# A minibinder against a bacterial SmtB homolog

The surface covered by the binder was mostly helical, a stretch of leucines, alanines and aromatic rings interrupted by a few charged side chains. It belonged to a bacterial homolog of the transcriptional repressor SmtB.

Target sequence: MLVALADPTRRTIFEALPQGPRSVGELSAISGVSSSAVSQHLKVLREARLVMMRAAGNRRLYSLDPRGLADARDYLEQFWPSAIAAYSAALSTASADMADGES

Starting minibinder, 87 residues: SAREAARRTFEEQLRPLARRLGVDSSLGRRAFERALARADSPEEMRRAIQAALEIHVFFASQGLAGSDGLSDDALDRLVDWFLRQLQ

Binder helices 1 and 3 lay along the target's helical stretch from A72 to L91, which presented L76, W80 and Y87. The loop after helix 3 reached target R11 and E15, while helix 4 covered target P18 and L69.

All structures were computed, and each change in binding reflects how a structure prediction model rated the variant's interface, not a measurement. Every step mutated the parent sequence, meaning the best binder design up to that point.

## Helix 3 and the target's aromatic face

Step 1 combined E to R at position 4, I to M at position 49 and Q to Y at position 50. Binder E4 had no steady partner, I49 rested on target Y87, and Q50 on target W80. The variant was a far poorer predicted binder than the parent sequence. The model could not place it reliably, and the loss could not be assigned to any one mutation.

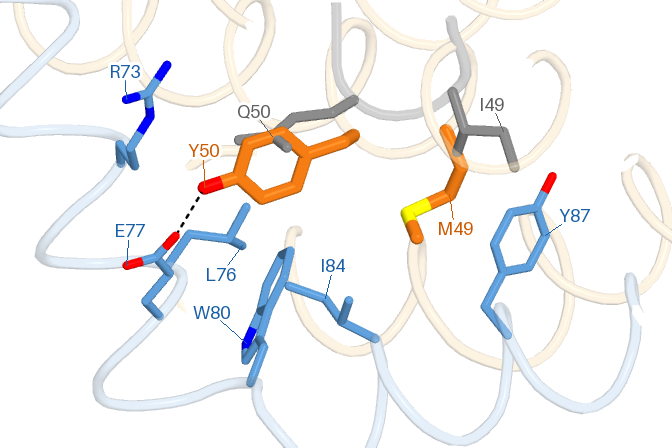
Q to Y at position 50 and I to M at position 49 (old side chains gray, new ones orange), with target L76, E77, W80 and Y87 in blue. These views use one predicted model apiece and draw its polar contacts as dashes; some don't hold up in repeat predictions, and the text doesn't count them.

Step 2 made P to A at position 42, E to W at position 54 and L to A at position 70. Binder P42 had touched target L91 and hydrogen-bonded through its backbone to target Y87. E54 had formed a salt bridge with target R73 and touched target L76, while L70 lay against target E15. This variant underperformed badly in silico. With no dependable structure, it remained unclear whether the bulky tryptophan or either alanine was responsible.

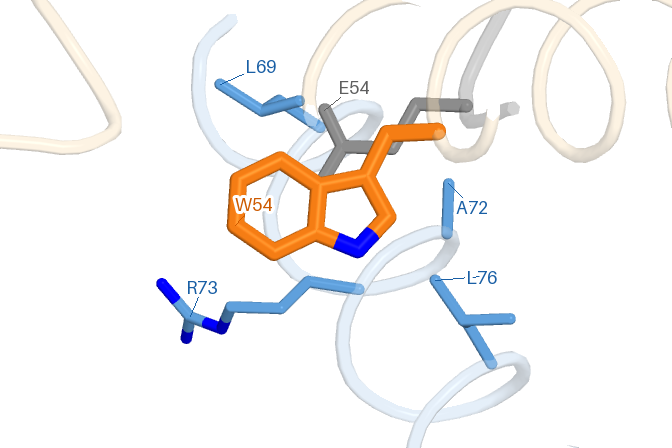
E to W at position 54, beside target L69, A72, R73 and L76.

## Helix 1 and the rim of the interface

Step 3 changed S to Y at position 1, where serine had made no lasting contact with the target. By the model, the result was less likely to bind. Its placement was uncertain, and the contacts offered no explanation.

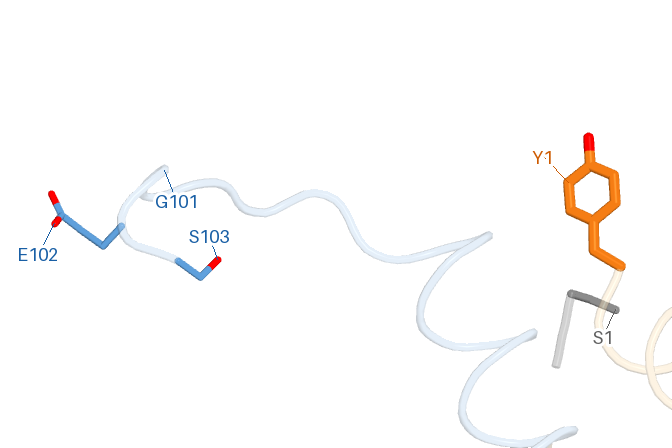
S to Y at position 1, with target G101, E102 and S103.

Step 4 brought Q to V at position 13, R to L at position 20 and I to V at position 49. The old residues had touched target A83, F79 and Y87, respectively. A poorer predicted binder resulted, with no trustworthy pose. All three replacements were shorter, so lost reach was a possible cause.

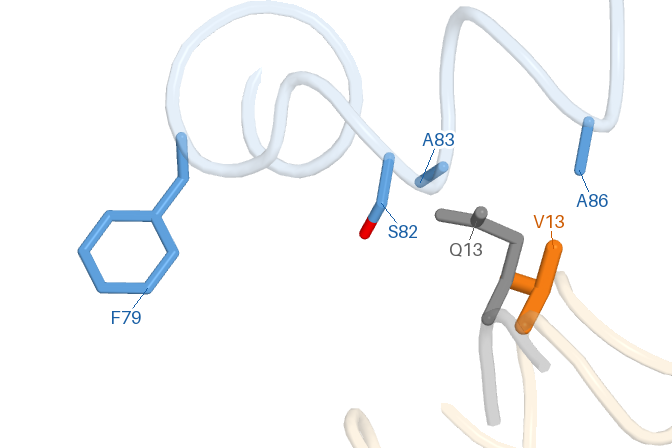
Q to V at position 13, near target F79, S82, A83 and A86.

Step 5 tried L to H at position 70, the loop residue resting on target E15. It underperformed the parent sequence in silico and could not be positioned with confidence. Leucine may have suited the nonpolar stem of the glutamate better than a polar ring did.

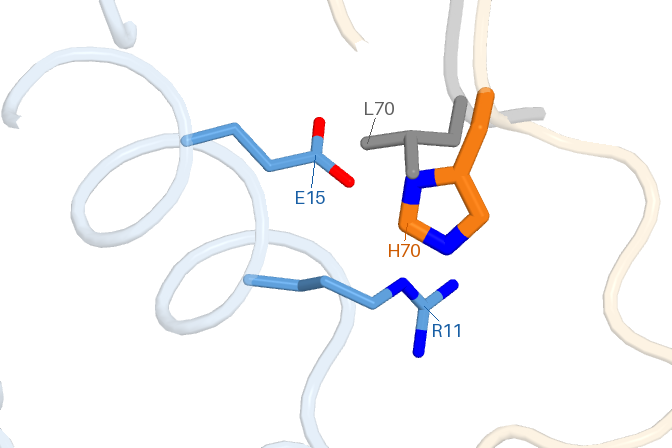
L to H at position 70, with target R11 and E15.

Step 6 made Q to H at position 85, where the glutamine on helix 4 had leaned on target L69. The model judged this variant less likely to bind and gave it no reliable pose. Perhaps the stiffer histidine could not follow the surface as glutamine had.

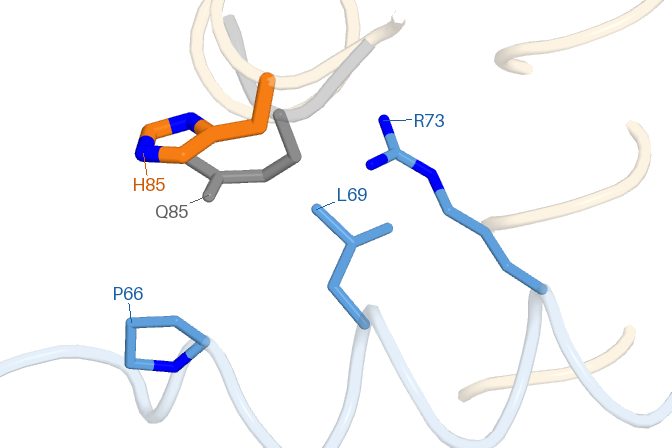
Q to H at position 85, near target P66, L69 and R73.

Step 7 introduced A to Y at position 6, whose alanine had only grazed target Y87. This was a poorer predicted binder. The new contacts were uncertain, but there may have been too little room for a large ring.

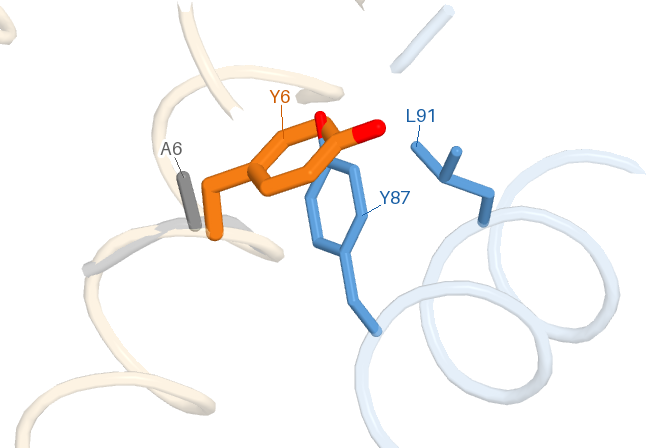
A to Y at position 6, overlaid on the parent's pose, with target Y87 and L91.

## The middle of helix 3 and the following loop

Step 8 joined E to L at position 54, S to P at position 61 and L to E at position 64. Binder E54 had paired with target R73 and touched target L76, S61 had skimmed target M1 and L2, and L64 had covered target L5 and R11. The combination was far less likely to bind, by the model, and no clear pose emerged. Proline can disrupt a helix, and glutamate is a poor partner for leucine, but neither effect was isolated.

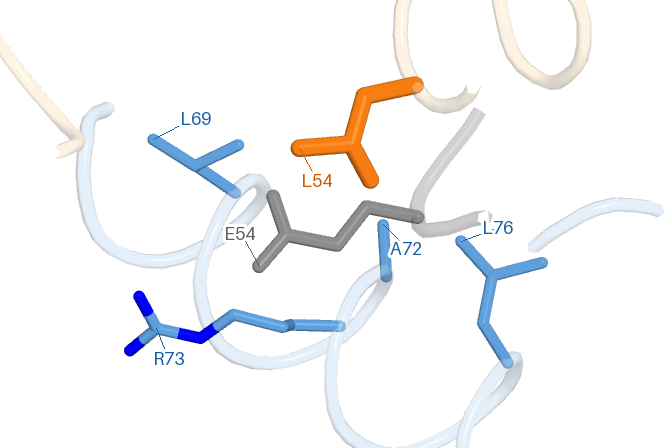
E to L at position 54, one of this step's mutations, with target L69, A72, R73 and L76.

Step 9 made E to L at position 54 alone, again replacing the salt-bridge partner of target R73. It outperformed the starting design in silico and became the parent sequence. The leucine packed against target A72, R73 and L76, although binder A5 lost its contact with target Y87. Those neighbours, counting the arginine's hydrocarbon stem, probably formed a patch that rewarded nonpolar packing more than charge pairing. The result also pointed to position 61, position 64 or both as the trouble in step 8.

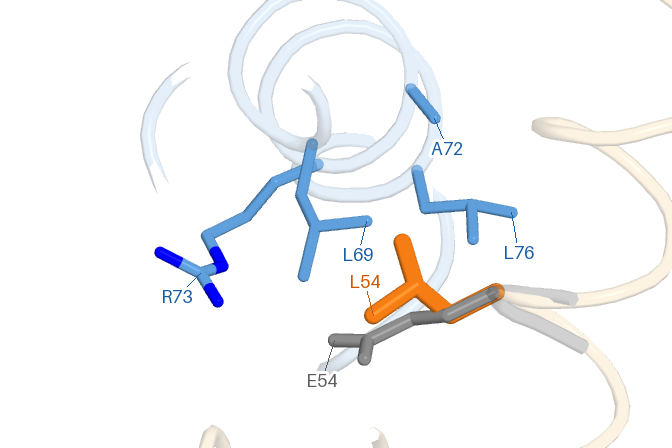
E to L at position 54 on its own, with target L69, A72, R73 and L76.

Step 10 changed Q to Y at position 50, where glutamine had touched target W80. The variant was a better predicted binder, and the mutation was kept. Tyrosine lay against target L76, E77 and W80 and hydrogen-bonded to E77. Binder I49 also gained contact with target W80, while A6 and V57 drew away from target Y87 and L76, respectively. The ring likely covered more nonpolar surface while offering its hydroxyl to the acidic neighbour.

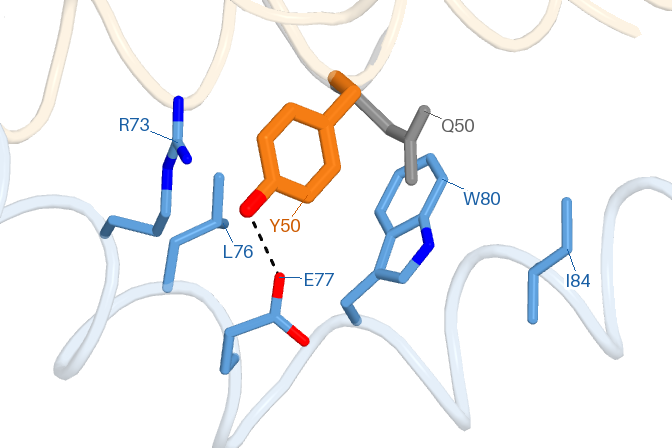
Q to Y at position 50, among target R73, L76, E77, W80 and I84.

Step 11 combined S to G at position 1, E to R at position 4 and G to E at position 69. Binder S1 now brushed target A94, whereas E4 and G69 had no steady partners. By the model, this design was more likely to bind, and all three mutations were carried forward. Binder G1 lightly touched target A94 and M98, R4 remained free of steady contact, and E69 formed a salt bridge with target R11. That charge pair was the most visible explanation, though it was not tested alone.

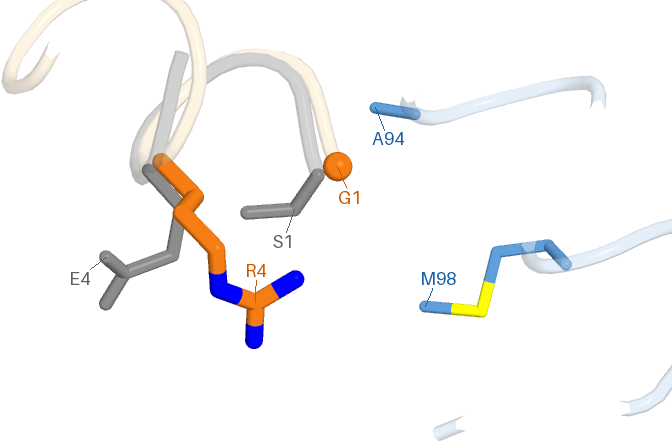
S to G at position 1 and E to R at position 4, with target A94 and M98.

Step 12 made L to F at position 54, E to K at position 69 and R to Y at position 84. Binder L54 had sat on target A72, R73 and L76, E69 had paired with target R11, and R84 had hydrogen-bonded to the backbone of target P18. In silico, the variant underperformed by a wide margin. Phenylalanine kept leucine's partners and added target L69, but lysine met target R11 without a salt bridge, and tyrosine found no steady contact. Binder R77 and W81 also lost target P18 and D65, respectively. Charge repulsion, the missing hydrogen bond or crowding by the ring could each have contributed.

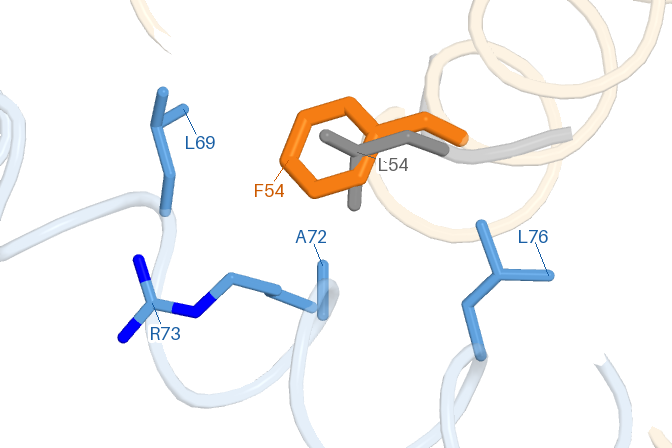
L to F at position 54, beside target L69, A72, R73 and L76.

## Around target W80 and Y87

Step 13 tried T to V at position 9, a helix 1 residue resting on target Y87. It gave a much poorer predicted binder. Valine touched target A83 and A86 as well as Y87, so the contacts did not explain the drop. The two side chains are similar in shape, which suggested a role for threonine's hydroxyl.

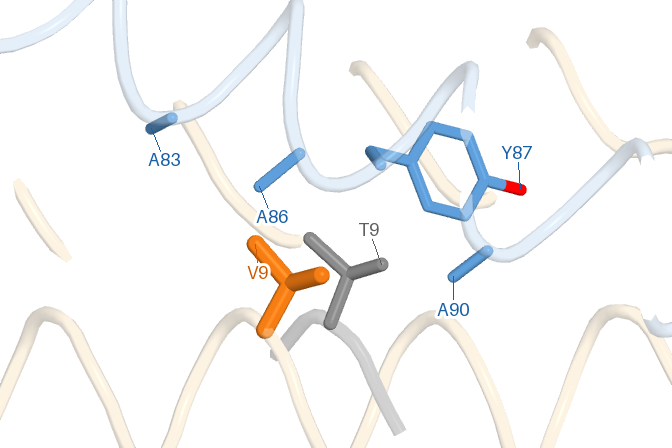
T to V at position 9, with target A83, A86, Y87 and A90.

Step 14 made I to M at position 49, where isoleucine had nestled against target W80 and Y87. The model found the variant far less likely to bind and could not settle on its placement. A branched isoleucine plausibly fitted these rings better than a long, flexible methionine. This mutation may also have accounted for step 1, whose other two mutations had since entered the parent sequence.

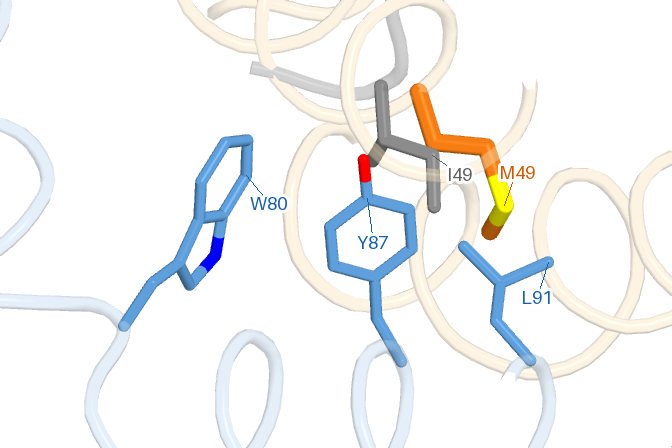
I to M at position 49, near target W80, Y87 and L91.

Step 15 introduced A to K at position 6, where alanine made only glancing contact with target Y87. The variant heavily underperformed in silico, leaving no dependable structure. Since tyrosine had also hurt here, the position seemed to favor a small side chain.

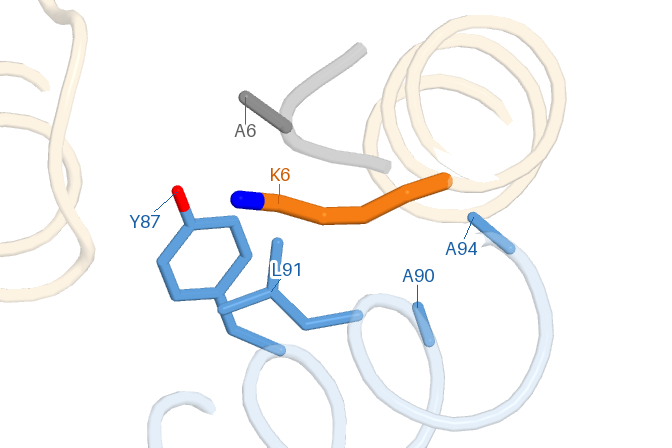
A to K at position 6, overlaid on the parent's pose, with target Y87, A90, L91 and A94.

Step 16 changed Y to L at position 50, replacing the ring that had covered target L76, E77 and W80 and hydrogen-bonded to E77. The outcome was a poorer predicted binder. Leucine reached only target W80, and binder I49 lost touch with that residue. Binder A6, T9 and V57 gained contacts with target Y87, A86 and L76, respectively, but these evidently did not compensate. With both glutamine and leucine behind tyrosine, the site appeared to reward a broad ring with a polar tip.

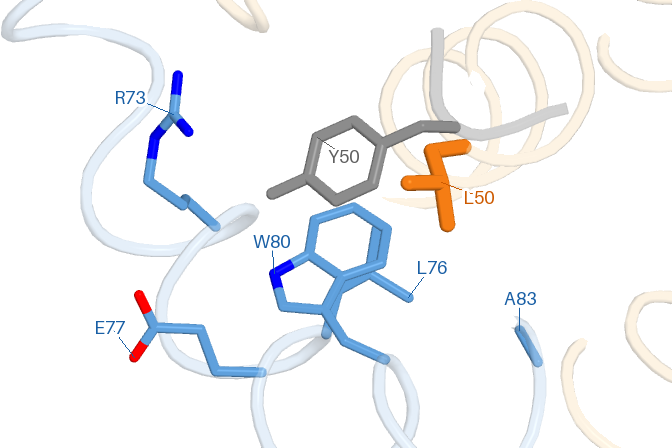
Y to L at position 50, among target L76, E77, W80 and A83.

## The loop and helix 4

Step 17 combined L to H at position 70, A to S at position 74 and F to A at position 82. Binder L70 and A74 had both touched target E15, and F82 had covered target L69. This variant was much less likely to bind, by the model, and its pose was unresolved. Histidine at position 70 had already hurt on its own in step 5, and losing further nonpolar surface may have added to the cost.

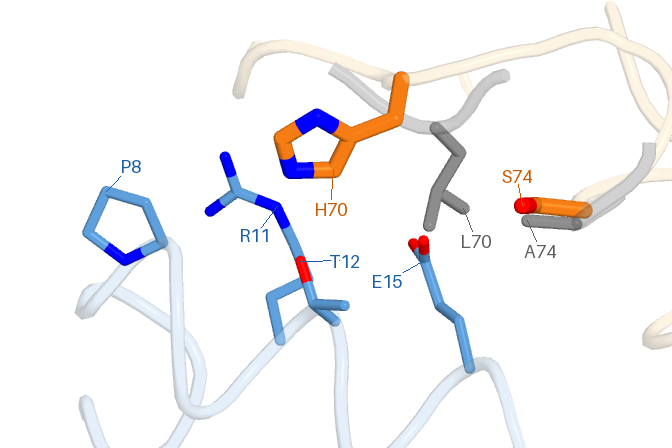
L to H at position 70 and A to S at position 74, with target P8, R11, T12 and E15.

## The whole interface

The best design came from step 11 and was a far better predicted binder than the start, with a confidently modelled interface. It carried S to G at position 1, E to R at position 4, Q to Y at position 50, E to L at position 54 and G to E at position 69.

Final sequence: GARRAARRTFEEQLRPLARRLGVDSSLGRRAFERALARADSPEEMRRAIYAALLIHVFFASQGLAGSDELSDDALDRLVDWFLRQLQ

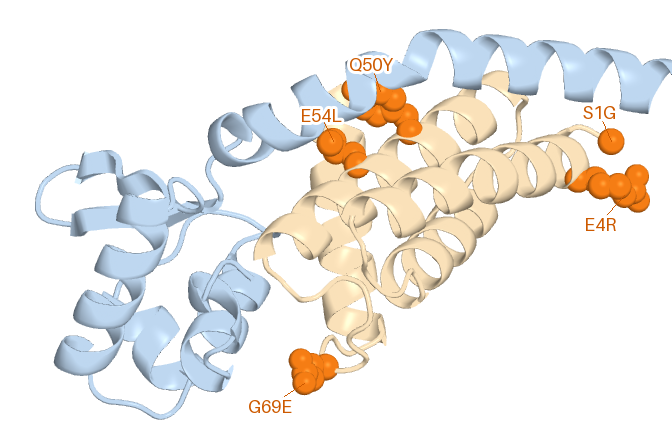
The final complex, with the target pale blue, the binder pale orange and the side chains that differ from the start as orange spheres.

The predictions favored a largely nonpolar face on binder helix 3, with each choice supported by a single mutation: isoleucine at position 49 against target W80 and Y87, tyrosine at position 50 reaching target E77, and leucine at position 54 over target A72, R73 and L76. Around this core, they favored keeping the binder's small A6, hydroxyl-bearing T9, nonpolar L70 and flexible Q85. An acidic residue at position 69 facing target R11, arginine at position 84 by target P18 and phenylalanine at position 82 on target L69 also looked useful, though that evidence came only from combined mutations.

The model disfavored bulky residues at position 6, tyrosine at position 1, valine at position 9, methionine at position 49 and histidine at position 70 or 85. With less certainty, it also argued against proline at position 61, glutamate at position 64 and a positive charge opposite target R11.